The starting design is a 64-residue helical minibinder that lays its first two helices against the molybdopterin synthase sulfur carrier subunit from Snodgrassella. All structures and binding effects here are computed predictions, not lab measurements.

Starting binder: DEARLIYSIFRIYYQLIQEAPKKERKEYVKAYRKDMRKIVKNSGGAYEEMLEMFEKFIDAAENQ

Target: MITVIYLARFAEELGLAQEQLPLNFTDTNTLLSHLRQRGKPWQQVLAEGNVYKIAVNNVIRHGNTSLQDGDSIALLPPVTGG

Structure prediction before any mutation:
């Protein structure tokens, strides 16, 4: 199981602050693709240009990051004009 | 649980504020407080001491 945390306006736009998912994803890129495949509003809200930062286990990562069972992944949009 | 989520939100925003250009930090502090209020709004004040301590760190990071 992994936990996905939706920060700032993502929580409002998606209607949830967090969720737990089975670990069916090798890395953060694959996780994002899965979430976008849910359709609207996920596809639009989490479009590639809208995800500014990703944190894995509370540490901001600047690239594709492997995921393990028990990981938390936080997604942050730009909070200033982006 | 709530405590873990609260800690995660603090840790992530603390790092963001420290790394952000000074002119952007105020907006990250606003975002932190908005997210934190949403998480704790139904907690009945259970995390008040922890949040007060976190606010000191957030203020320090903004002014560095």
């Amino acid at each position: 199981m992994i936990t996905v945390i939706y920060l700032a306006r993502f929580a409002e736009e998606l209607g949830l602050a967090q969720e737990q998912l089975p670990l069916n994803f090798t890395d953060t890129n694959t996780l994002l693709s899965h979430l976008r495949q849910r359709g609207k509003p996920w596809q639009q809200v989490l479009a590639e240009g809208n995800v500014y930062k990703i944190a894995v286990n509370n540490v901001i990562r600047h690239g594709n990051t492997s995921l393990q069972d028990g990981d938390s992944i936080a997604l942050l949009p730009p909070v200033t004009g982006g | 649980d709530e405590a873990r989520l609260i800690y995660s939100i603090f840790r992530i925003y603390y790092q963001l504020i420290q790394e952000a250009p000074k002119k952007e930090r105020k907006e990250y502090v606003k975002a932190y407080r908005k997210d934190m209020r949403k998480i704790v709004k139904n907690s009945g004040g259970a995390y008040e001491e922890m949040l007060e301590m976190f606010e000191k760190f957030i203020d320090a990071a903004e002014n560095q």

Helix 1 covers the target's strands, with binder I12, Y13 and L16 on a largely hydrophobic patch that includes target L7, A55, I60 and L76. On helix 2, Y28 rests against target V79, D35 hydrogen-bonds to the backbone of target A8, and K34 and K38 form salt bridges with target E12. Each step mutates the best design so far, the incumbent.

Step 1, R11L with Y47L, is predicted to leave binding as it is. Leucine lies against target N58 as the arginine did, and position 47 on helix 3 stays off the interface. Binder Q15 gains a hydrogen bond to the backbone of target N58, but the starting design remains the incumbent.

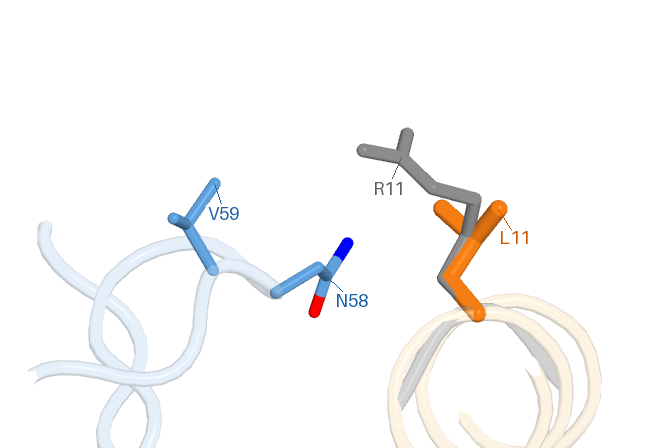
R11L beside target N58 and V59, with the old side chain gray, the new one orange and target residues blue. These views use one predicted model apiece and draw its polar contacts as dashes; the text counts only contacts that most of the models share.

Given I9L and K34S in step 2, the binder is expected to bind worse. L9 sits more firmly on target L7, while serine gives up the salt bridge to target E12, and binder E27 and A31 lose their packing. A loosened helix 2 may outweigh the gain.

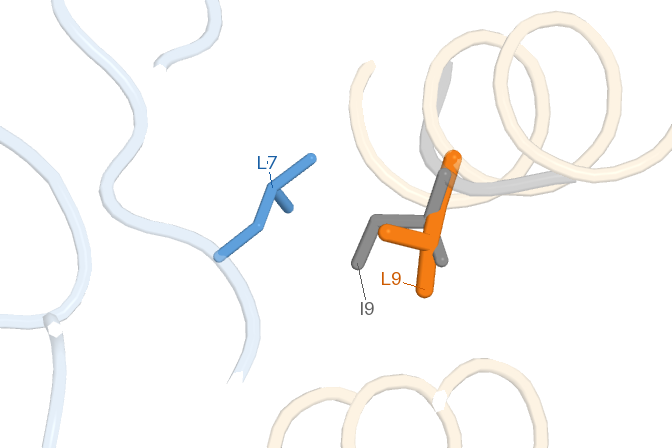
I9L beside target L7.

For step 3, I12T with E27A, the predicted call is worse. The smaller, more polar threonine keeps target A55 but loses L7 and N58, and A27 only grazes target T80, where glutamate packed. Either loss could be responsible.

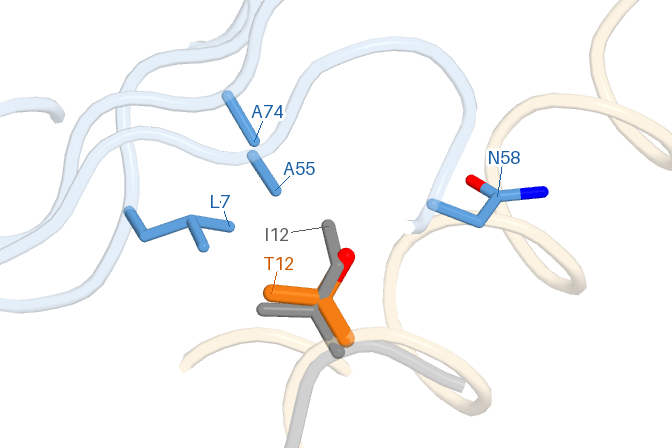
I12T with target L7, A55, N58 and A74.

Applied to the incumbent in step 4, I12L and D35E strongly disfavor predicted binding, and the binder can no longer be placed reliably. Both look conservative, but leucine branches differently over the target's hydrophobic patch, and glutamate may be too long for the hydrogen bond to target A8.

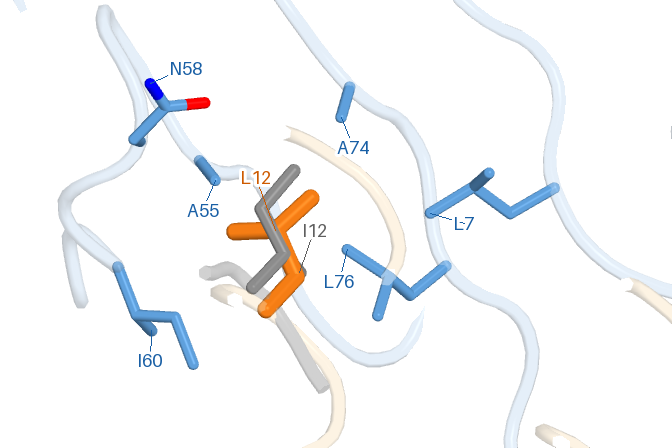
I12L with target L7, A55, N58, I60, A74 and L76.

Step 5, R11L with L16A, is predicted to strengthen binding. L11 only brushes target N58, and alanine gives up most of leucine's packing on target K53, I60 and L76. However, binder E19 now makes a salt bridge to target K53 and a hydrogen bond to H62, and binder Q15 again reaches the backbone of target N58. Perhaps less bulk at 16 lets the helix settle closer. The neutral result in step 1 points toward L16A, though it is not tested alone. Both mutations carry forward.

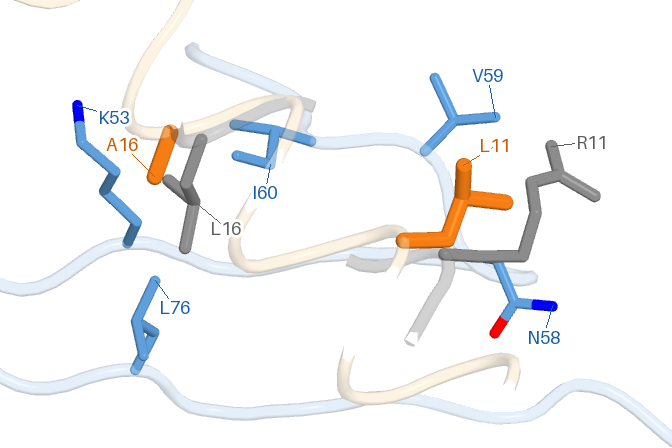
L16A and R11L with target K53, N58, V59, I60 and L76.

If the new incumbent receives L5V and A31Q, as in step 6, it is expected to bind worse. The shorter valine loses target I5 and only skims Q18. Binder Q31 gains packing on target V79, which apparently does not compensate and may itself be a cost.

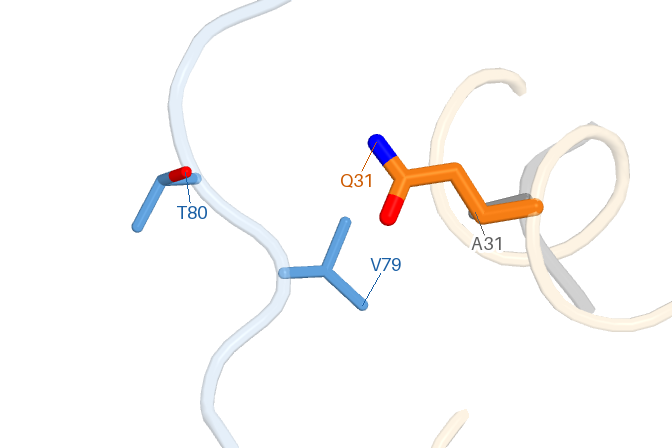
A31Q beside target V79 and T80.

Step 7 pairs Y13D with Q15Y, and the computed call is far worse, with no dependable pose. Binder Y13 covered target L76, and Q15 hydrogen-bonded to the target backbone at N58 and I60. A charge probably suits that greasy surface poorly, and tyrosine cannot reproduce an amide's bonding geometry.

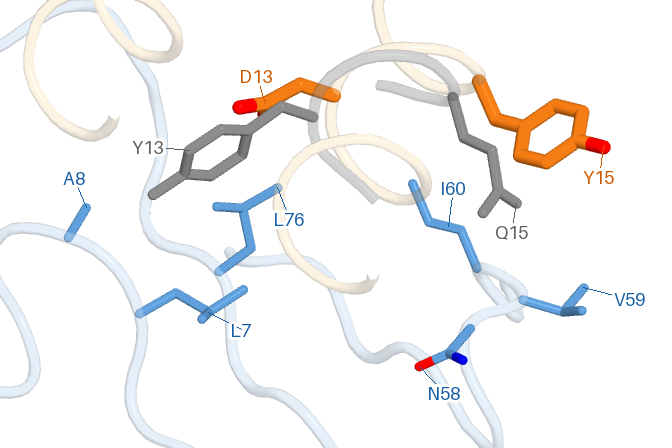
Q15Y and Y13D laid onto the earlier pose, with target L7, A8, N58, V59, I60 and L76.

In step 8, Y28Q and Y32F heavily disfavor modelled binding, leaving the placement uncertain. Both tyrosines lay on target V79, and Y32 also on L76. Losing the ring at 28 is the larger chemical change, but the missing hydroxyl at 32 could matter too.

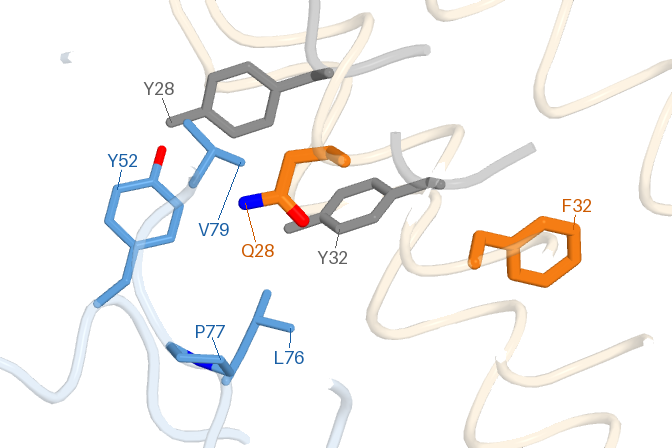
Y28Q and Y32F with target Y52, L76, P77 and V79.

Step 9, E19M with A31S, is predicted to weaken binding. Methionine touches target I60 and H62 but makes neither the salt bridge to K53 nor the hydrogen bond to H62. Serine adds packing on target V79, so the lost polar bonds seem the likelier cause.

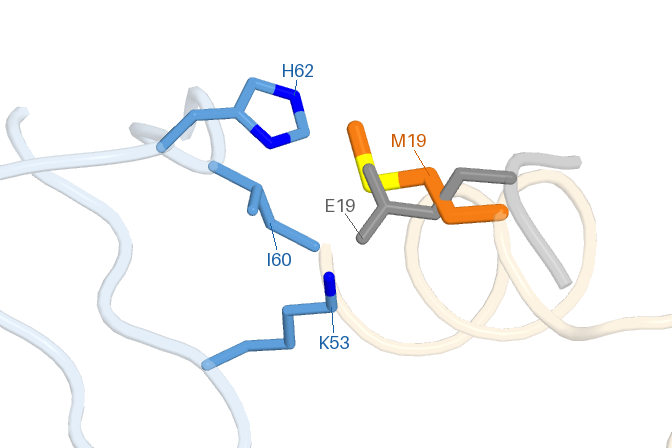
E19M with target K53, I60 and H62.

With I12N and K38H in step 10, the binder is expected to bind far worse. It adopts a different pose in which neither new residue holds onto the target. Removing a central hydrophobic contact along with the salt bridge to target E12 plausibly unseats both helices.

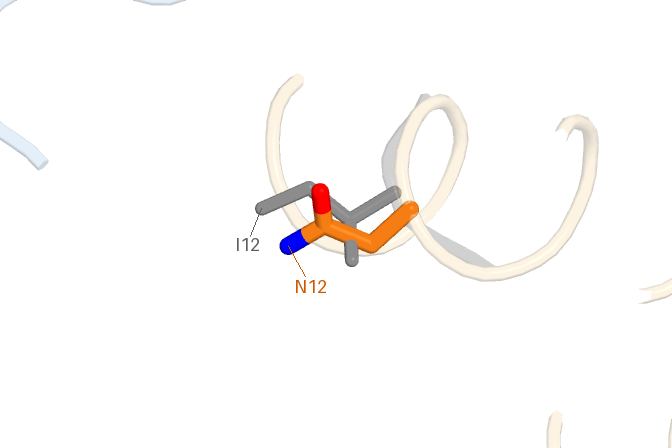
I12N, with the old binder laid onto the new pose and no target residue close enough to draw.

For Q15R and E19A in step 11, the predicted call is far worse. Arginine still leans on target I60 but loses both backbone hydrogen bonds, and alanine drops the links to target K53 and H62. Binder Y13 and Y28 pick up contacts without rescuing the design.

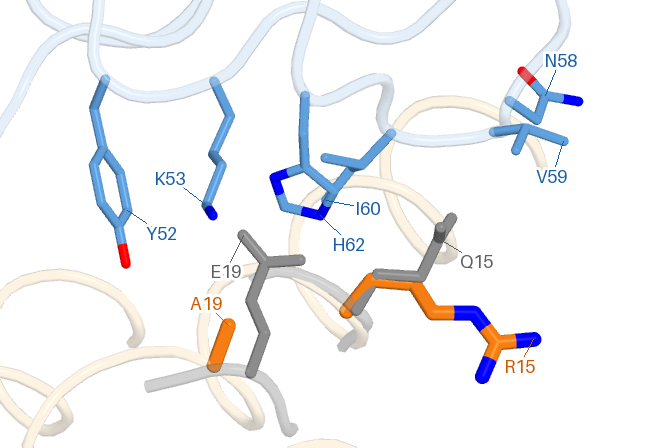
Q15R and E19A with target Y52, K53, N58, V59, I60 and H62.

Applied in step 12, S8N and L11Y are computed to be roughly binding-neutral, so the incumbent stays. Position 8 trades its hydrogen bond to target N58 for packing, and Y11 is as loosely engaged there as leucine was. This edge appears tolerant.

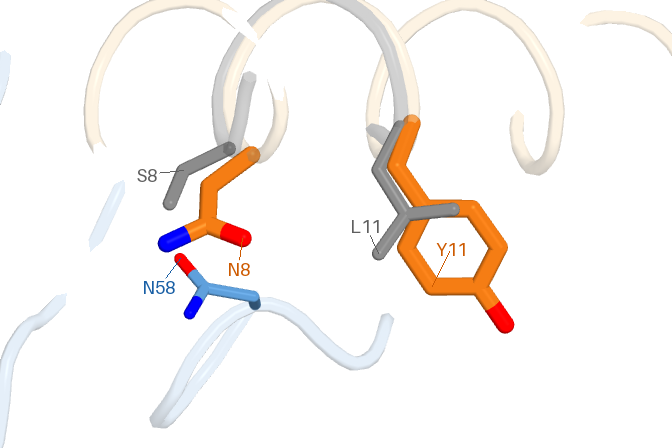
S8N and L11Y beside target N58.

Step 13, I9S with I12R, is predicted to weaken binding sharply, and no trustworthy pose emerges. Both isoleucines sat on target L7, with I12 also reaching A55, N58 and I60. Serine offers little hydrophobic surface, and arginine would presumably have to bury a bulky, charged group.

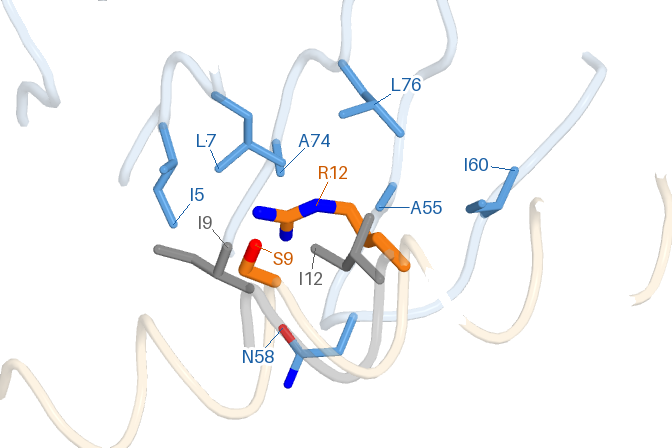
I12R and I9S laid onto the earlier pose, with target I5, L7, A55, N58, I60, A74 and L76.

Given R25K and E27G in step 14, the binder is expected to bind better. Position 25 makes no lasting target contact either way, and glycine gives up most of glutamate's packing on target V79. The contacts don't explain the gain, and neither mutation can be credited alone. Both join the incumbent.

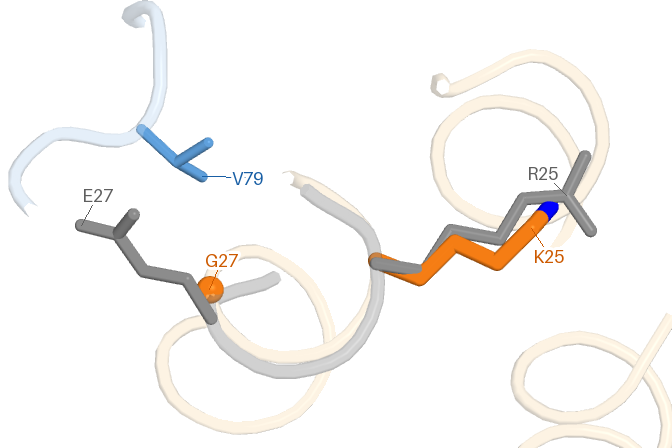
E27G and R25K with target V79, the old binder laid onto the new pose.

Step 15 brings I17V and A31L, and the modelled call is far worse. Position 17 stays off the interface, while L31 presses on target V79. Helix 1 contacts rearrange, with Y13 losing target L76 and A16 losing target K53. Bulk at 31 may tilt the binder, or valine may alter its internal packing.

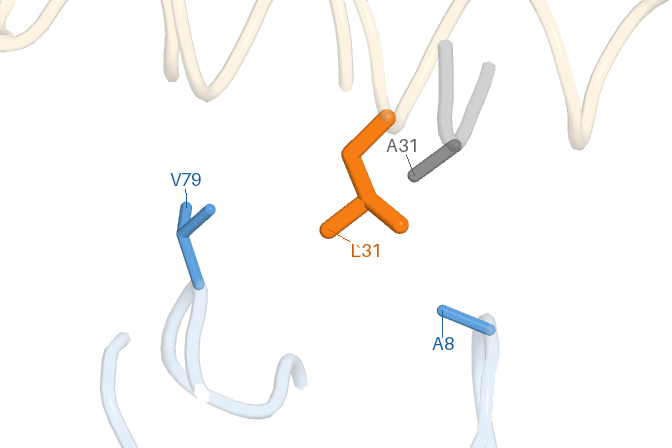
A31L beside target A8 and V79.

In step 16, I6A and A46E come out about neutral for predicted binding and are not kept. Neither position has a stable target contact before or after, which fits the result.

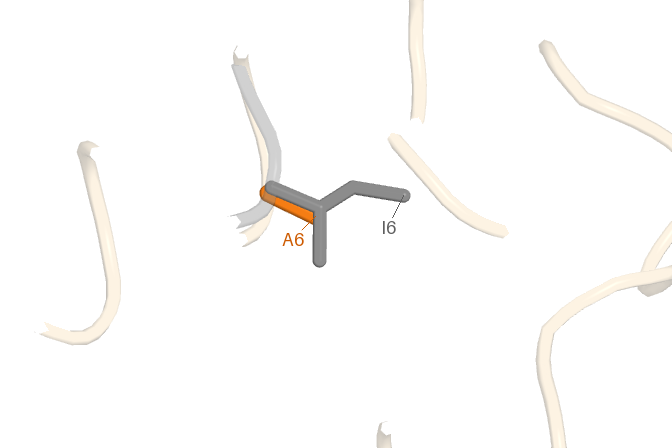
I6A, with no target residue close enough to draw.

Step 17, A16S with E24Y, is predicted to weaken binding greatly. Serine gains hydrogen bonds to target K53, while position 24 loses its faint contact with target V79. Elsewhere, binder L11, Y28 and D35 let go of target N58, L76 and A8, respectively. The new bonds may come at the price of a poorer overall fit.

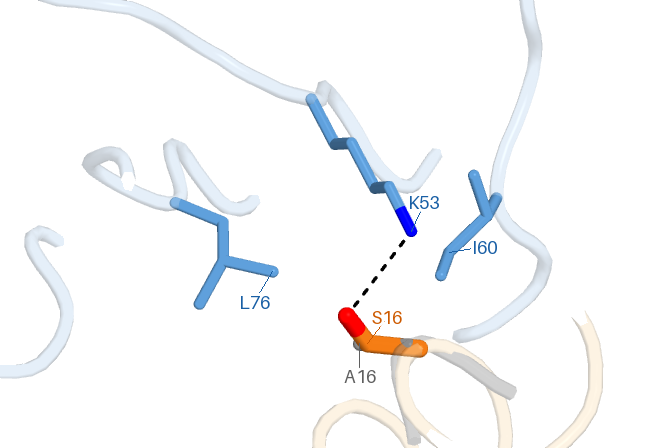
A16S with target K53, I60 and L76.

The best design overall is the one from step 14. It carries R11L, L16A, R25K and E27G, has a confidently modelled interface, and is predicted to bind far better than the start.

Final binder: DEARLIYSIFLIYYQAIQEAPKKEKKGYVKAYRKDMRKIVKNSGGAYEEMLEMFEKFIDAAENQ

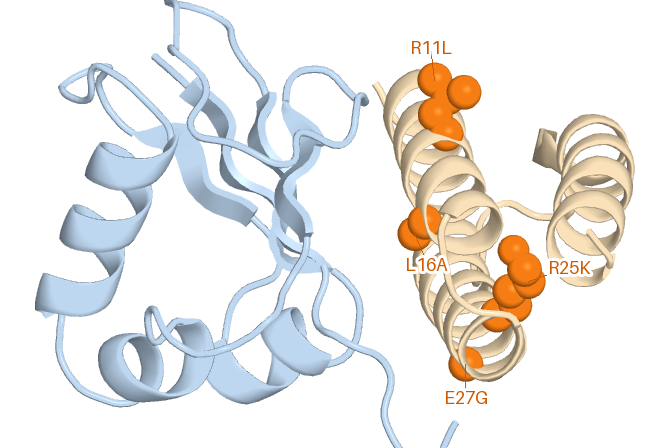
The final complex, with the target pale blue, the binder pale orange and side chains that differ from the start as orange spheres.

Because the mutations come in pairs, preferences at single positions are inferences. The predictions favor a hydrophobic center on helix 1, with I9 on target L7, isoleucine at 12 over target L7, A55 and N58, and Y13 on target L76. Beside it they favor a small alanine at 16, glutamine at 15 for the target backbone at N58 and I60, and glutamate at 19 for target K53 and H62. On helix 2, they favor aromatic Y28 against target K53, L76 and V79, D35 for the backbone of target A8, and K38 opposite target E12.

Binder positions 6, 8, 11, 46 and 47 look forgiving. The predictions argue against reshaping I12, putting polar or charged groups in the hydrophobic center, stripping the bonds made by Q15 and E19, or enlarging A31, since every variant that enlarges it fares worse despite the added contact with target V79.